Designing a minibinder against a MaoC/PaaZ domain protein

Our target is a MaoC/PaaZ C-terminal domain-containing protein from Virgibacillus, or possibly one domain of it.

Target sequence: MKFHEFTVDDTFFTDEVHMTKEKIIEFAQAYDPQFLHTDEEAAKEGPYGSITASSFHVLIAVWSEFIKMDILGEDSRGSLGVDKIQWQGPVRPGDTLTGIFKVINIKEITDKTRGIVSLEATILNQRGQEVVKGKIEVFAAV

Our starting minibinder, 69 residues long: SEASERRRQPGFVTKEDVDELIASVRQKVAAENGGTYDPNSEDGQRLKRLYERLYSYAERKEAEEAAAQ

Predicted structure:
């Protein structure tokens, strides 16, 4: 979609992501090696009573499903940033995640070749609990 | 071309998409609770608020499309 094809309140639902224990540990060992995400025995004594996924893993896994929807596709012109990301709840082995991406702002800029699309990202688990919420700003081609 | 453009339609979420998502979550909640769904439970109240929020987005988009015709 080109910049002018977006309107405020455009909403997209991603496919489900299955958060297996093996994927949780593999990601965390490489990218977020906290004991809460890598050490099952230590994590049982932790605040969540079990191993949990890195919150960065949760965000990236669902973002990947959004990208696979090909909404921007070849009209992608990079990313401005991410703002006010909140880790609102744990993700445990066996949880399934769904992303809800809503256009909350559209901004023209002096670079006439692209515009800013602000996406509110909400990630739900299988019980409909919000585990991540944030704003992701991307550039779309004019 | 036209086929490529159809694959990238803005505003994919309809009232039907919201209903489908909520129905899927209800089924998973029921499965975790021994096959029953209680709309008055904490899960049920949360899903009601989620439904109302998402449905309002779809409703506004459908109204905007109708007004443009």
């Amino acid at each position: 979609m080109k910049f002018h094809e977006f309107t405020v309140d455009d909403t997209f639902f991603t496919d489900e992501v299955h958060m297996t224990k093996e994927k949780i540990i593999e990601f965390a060992q490489a990218y977020d090696p906290q004991f809460l995400h890598t050490d099952e025995e230590a994590a049982k004594e932790g605040p969540y009573g079990s191993i949990t996924a890195s919150s960065f893993h949760v965000l990236i896994a669902v973002w990947s499903e959004f990208i696979k929807m090909d909404i921007l596709g070849e009209d992608s012109r990079g990313s401005l940033g991410v703002d006010k990301i909140q880790w609102q709840g744990p993700v445990r082995p066996g949880d399934t995640l769904t992303g809800i991406f809503k256009v909350i702002n559209i901004k023209e800029i002096t670079d006439k070749t692209r515009g800013i699309v602000s996406l509110e990202a909400t990630i739900l688990n299988q019980r409909g609990q919000e585990v991540v919420k944030g704003k992701i700003e991307v550039f779309a081609a004019v | 071309s036209e086929a490529s453009e159809r694959r990238r339609q803005p505003g994919f979420v309809t009232k039907e998409d919201v209903d489908e998502l909520i129905a899927s979550v209800r089924q998973k909640v029921a499965a975790e609770n021994g096959g029953t769904y209680d709309p008055n439970s904490e899960d049920g109240q949360r899903l009601k608020r989620l439904y109302e929020r998402l449905y309002s987005y779809a409703e506004r988009k459908e109204a905007e499309e109708a007004a443009a015709q």

The site centres on the target's strands, where F13, I100 and L124 offer a hydrophobic surface. Around it lie the target's acidic D9 and D10 and a loop running from Q126 to E130. The binder meets this site mainly with its second and third helices and a loop.

Every structure and outcome here comes from computation, and no binding has been measured. Each step changes the binder, starting from the best design so far, which we call the baseline.

1. We begin with E to D at position 32, in the second helix, where glutamate hydrogen-bonds to target Q126 and forms a salt bridge with target R127. The variant performs about the same in silico, and we keep the baseline. Its placement is uncertain, though retaining the negative charge may be why the shorter side chain is tolerated.

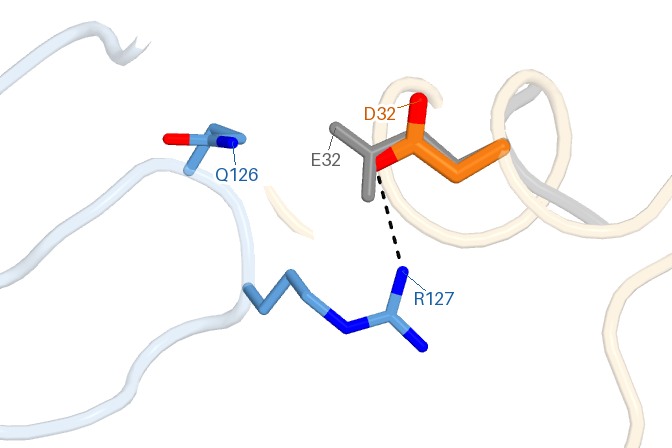
E to D at position 32 beside target Q126 and R127, with the old side chain gray, the new one orange and target residues blue. Dashes in these pictures mark polar contacts in a single prediction; only those that persist from model to model count as bonds in the text.

2. Next comes D to E at position 43, in the third helix, where aspartate also pairs with target R127. This is predicted to weaken binding, so we set it aside. No reliable arrangement emerges, but since the charge is unchanged, the extra length is the likely problem.

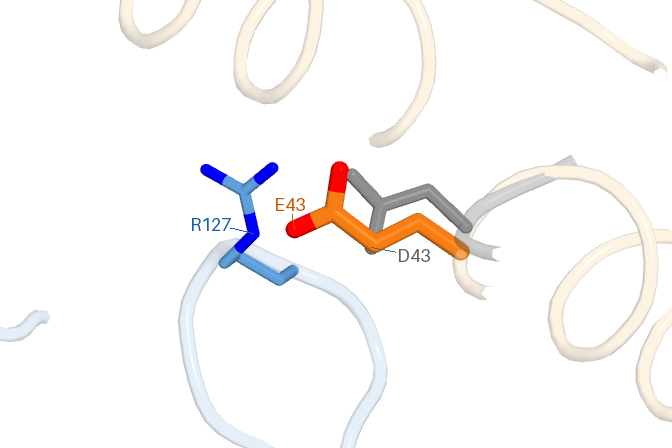
D to E at position 43, overlaid on the earlier pose, with target R127.

3. Now take E to Q at position 32, replacing the glutamate that touches target Q126 and R127. The variant underperforms in silico and is dropped. We cannot trust its placement, but glutamine keeps the size and loses the charge, which suggests that charge matters more than length here.

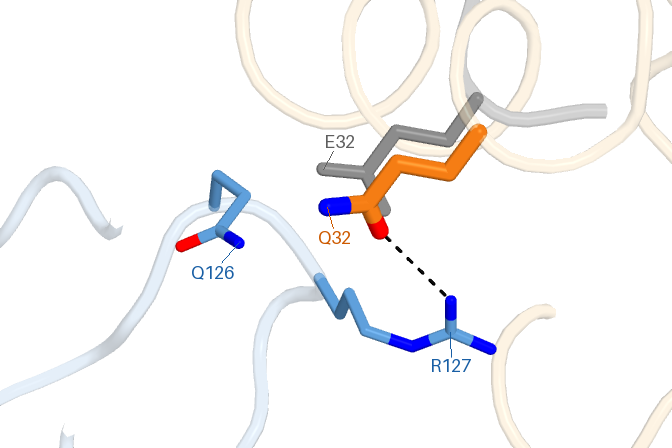
E to Q at position 32, with target Q126 and R127.

4. This step combines R to Q at position 7 with R to Y at position 53. The first arginine, in a loop, has no lasting target contact; the second, in the third helix, forms a salt bridge with target E130 near target K133. Together they are predicted to destabilize the complex, and neither is kept. The new contacts are unclear. Losing the bridge may be responsible, but we cannot separate the changes.

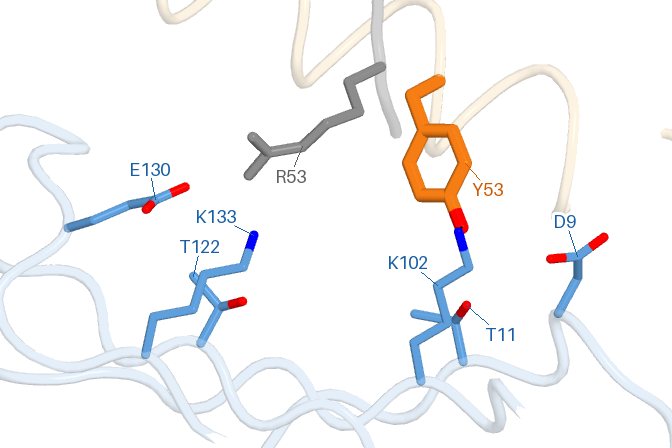
R to Y at position 53, with target residues including E130 and K133.

5. What about D to Y at position 43, where aspartate pairs with target R127? Binding is predicted to weaken, and the baseline stands. There is no dependable pose to inspect, but a bulky, neutral ring presumably cannot stand in for a small acid.

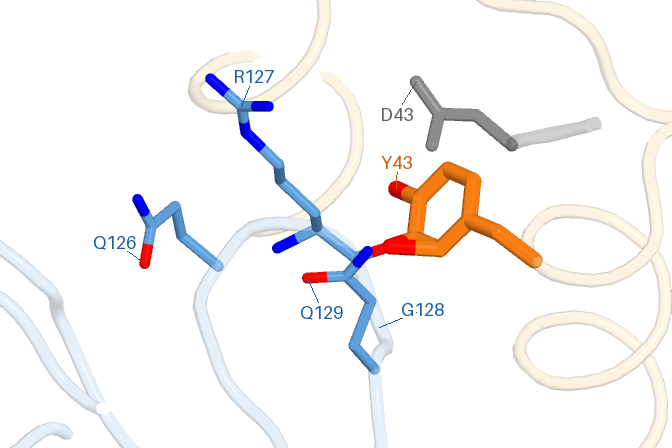
D to Y at position 43, with target Q126 through Q129.

6. We turn to F to V at position 12, in the binder's loop, where phenylalanine only grazes target T11 and F12. The change is predicted to strengthen binding greatly, and it becomes the baseline. Valine rests against target F12. Its compact, branched shape may fit better and favor an extended backbone, helping binder V13 hydrogen-bond to the backbone of target T11.

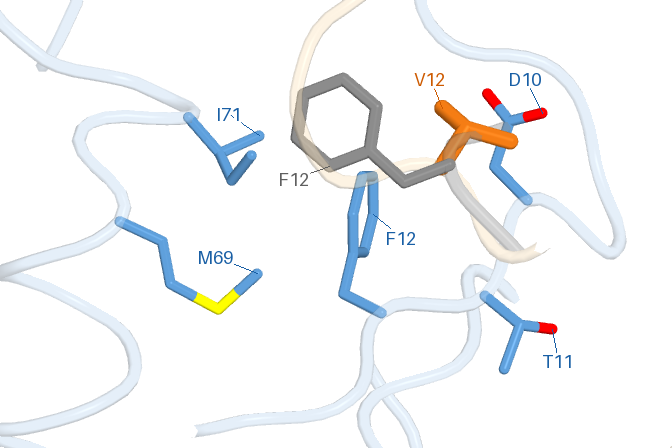
F to V at position 12, with target D10, T11, F12, M69 and I71.

7. Next is E to P at position 42, a third-helix residue without persistent target contact. Predicted binding is essentially unchanged, so glutamate stays. Proline does not engage the target either, and it is probably tolerated because it sits near the start of the helix.

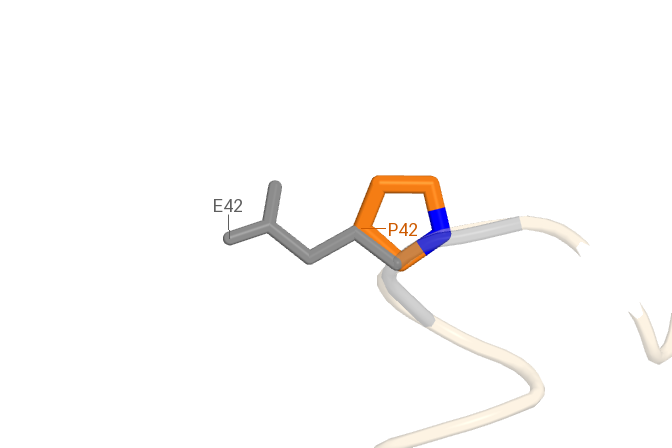
E to P at position 42, with no target residue close enough to draw.

8. Consider R to G at position 53, replacing the arginine that pairs with target E130. This is predicted to destabilize the complex severely, and we discard it. The binder adopts a different pose, with glycine just brushing target N125 through G128. Glycine cannot form the salt bridge and may also loosen the helix.

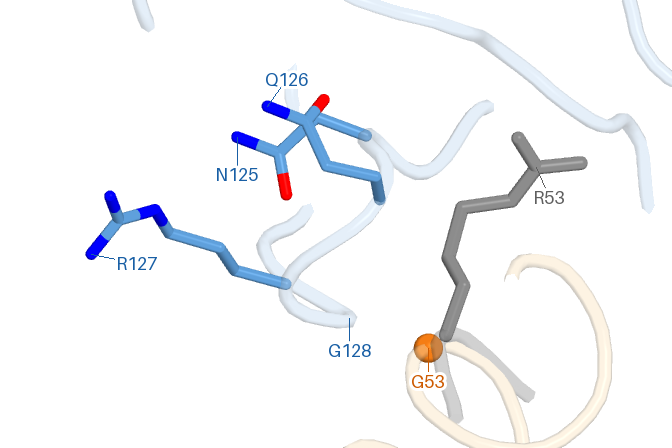
R to G at position 53, with the old binder overlaid on the new pose beside target N125 through G128.

9. Here we pair L to K at position 21 with K to L at position 61. Leucine, in the second helix, lies against target F13; lysine, in the third, hydrogen-bonds to target T7, touches D9 and forms a salt bridge with D10. The pair underperforms badly in silico and is dropped, with no convincing placement. Either change could be responsible: one puts charge on a hydrophobic surface, and the other removes it from an acidic patch.

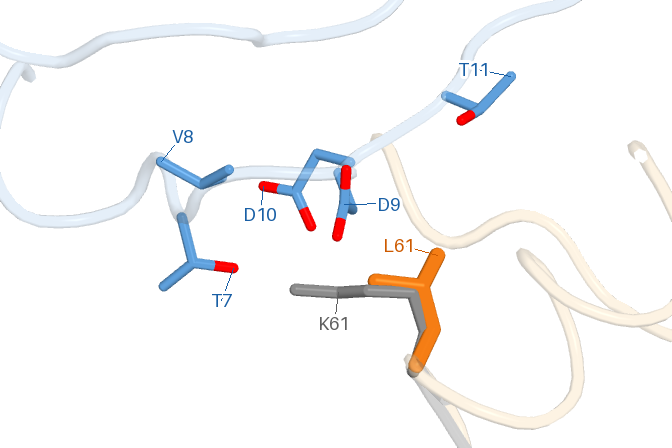
K to L at position 61, overlaid on the earlier pose, with target T7 through T11.

10. Now we combine R to K at position 6 with K to R at position 61. The first-helix arginine has no regular target partner, while the lysine meets target T7, D9 and D10. This variant outperforms the baseline in silico, and both changes carry forward. Binder K6 skims target T7, and binder R61 lies against it while keeping the bridge to target D10. Binder V12 now reaches target D10 too, and binder R60 comes near the like-charged target K102. Arginine's broad charged group may suit the acidic patch, but neither change can take sole credit.

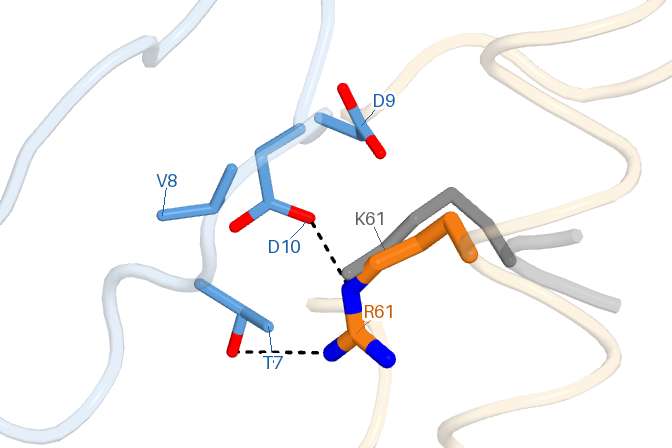
K to R at position 61, with target T7 through D10.

11. We try D to N at position 43, exchanging the acid that bridges to target R127 for an amide. Binding is predicted to weaken sharply, so aspartate remains. Asparagine turns up elsewhere, hydrogen-bonding to the backbone of target T11 and touching target F13, while binder R46 loses its hydrogen bond to target R127. The charge seems to help hold this helix in place.

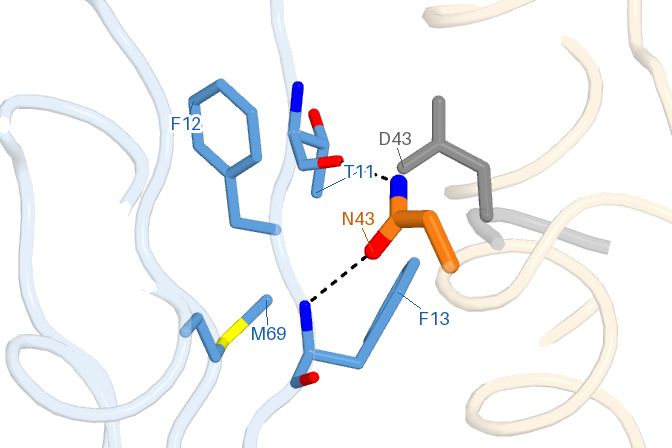
D to N at position 43, with the old binder overlaid on the new pose beside target T11, F12, F13 and M69.

12. Farther along the third helix comes R to L at position 60, where arginine forms a salt bridge with target D9 near target K102. The complex is predicted to be strongly destabilized, and we keep arginine. Leucine hardly reaches target D9, suggesting that the bridge outweighs any repulsion from the nearby lysine.

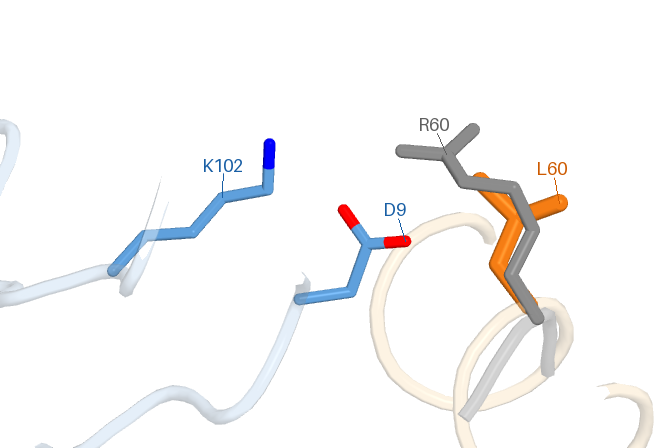
R to L at position 60, with target D9 and K102.

13. Take E to R at position 32, where glutamate lies against target R127 in a salt bridge. The variant underperforms by a wide margin in silico and is discarded. Its contacts are unresolved, but repulsion between the arginines is a plausible cause.

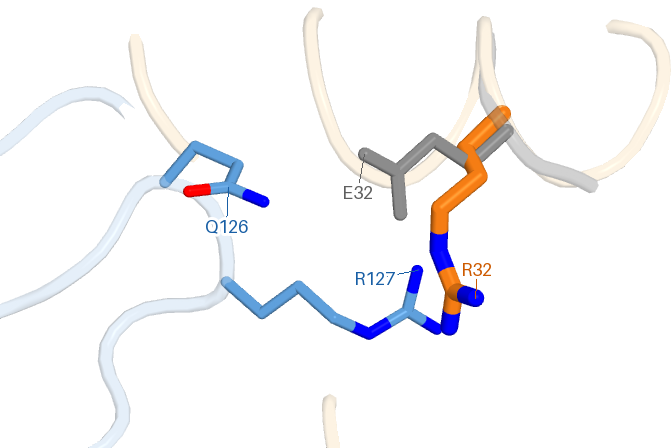
E to R at position 32, overlaid on the earlier pose, with target Q126 and R127.

14. In the second helix we make D to R at position 17, where aspartate touches target F13. This is predicted to weaken binding, so the baseline holds. Arginine touches the same ring, and the contacts do not explain the loss.

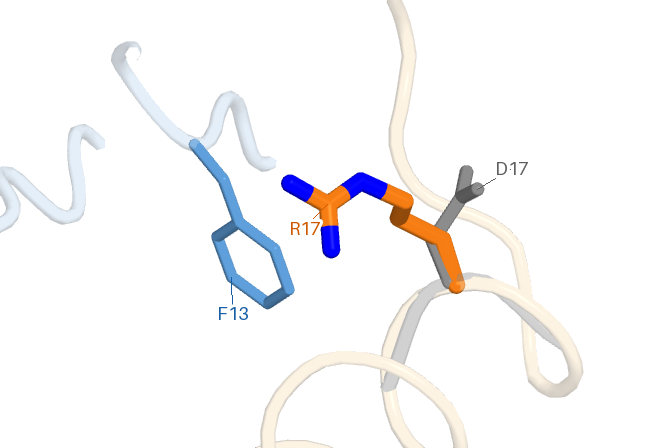
D to R at position 17, with target F13.

15. On the same helix comes V to L at position 25, where valine sits against target R127. The change is predicted to stabilize the complex and joins the baseline. Leucine contacts target Q126 instead, while binder R46 gains contact with target G128 and no longer sits close to the charge of target R127. The longer side chain may let this loop settle more comfortably against the binder.

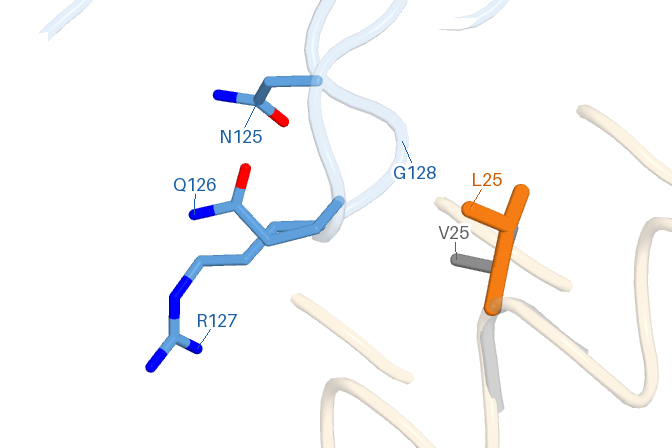
V to L at position 25, with target N125 through G128.

16. We move to E to D at position 5, in the first helix, where glutamate touches target H4 and makes a backbone hydrogen bond with target T7. The variant roughly ties in silico and is not adopted. Aspartate loses those contacts and approaches the like-charged target E5, so this edge probably contributes little.

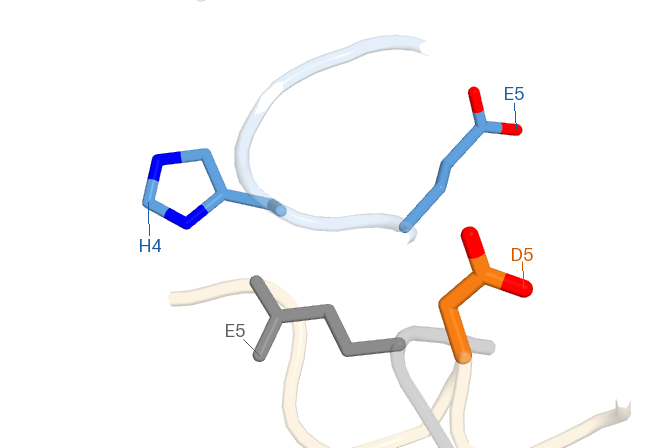
E to D at position 5, with target H4 and E5.

17. Consider R to Q at position 61, where arginine contacts target T7 and D9 and pairs with target D10. Binding is predicted to weaken, and arginine stays. Glutamine only grazes target D10, although binder Y57 gains contact with target D9. The lost salt bridge is the likely cost.

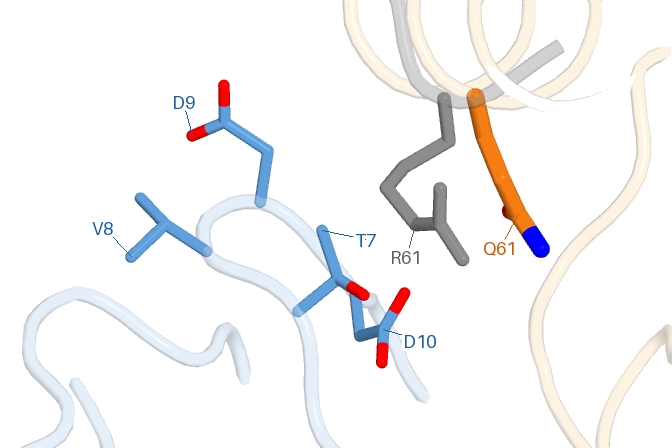
R to Q at position 61, with target T7 through D10.

The best design is the one from step 15, which far outperforms the start in silico and has a confidently predicted interface. It carries K6, V12, L25 and R61.

Its sequence: SEASEKRRQPGVVTKEDVDELIASLRQKVAAENGGTYDPNSEDGQRLKRLYERLYSYAERREAEEAAAQ

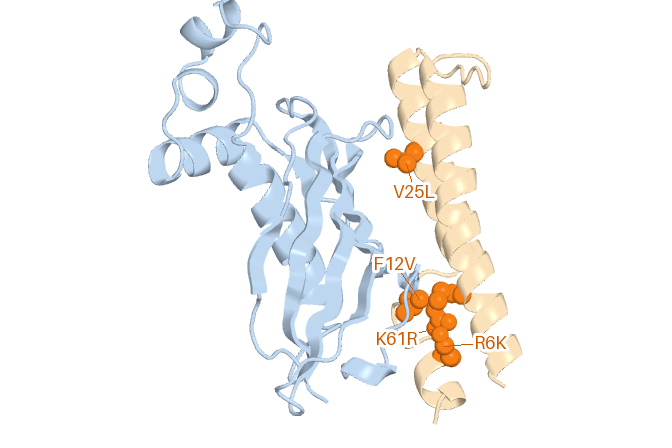
The final complex, with the target pale blue, the binder pale orange and side chains that differ from the start as orange spheres.

So what does this target want? At the centre, the predictions favor compact valine over phenylalanine at binder position 12, beside the backbone pairing of binder V13 with target T11. Binder V18, L21, L50 and L54 cover the target's hydrophobic F13, I100 and L124, though none is changed on its own here. Beside target Q126, leucine is favored over valine at position 25.

Around that centre, the predictions favor complementary charge. Target R127 calls for an acid at binder position 32 and specifically aspartate at 43. Target E130, D9 and D10 call for positive side chains at binder positions 53, 60 and 61, respectively, all arginine in the best design. The changes to avoid, by these predictions, are neutralizing or reversing those charges, enlarging the side chain at 43, and putting glycine at 53 or arginine at 17.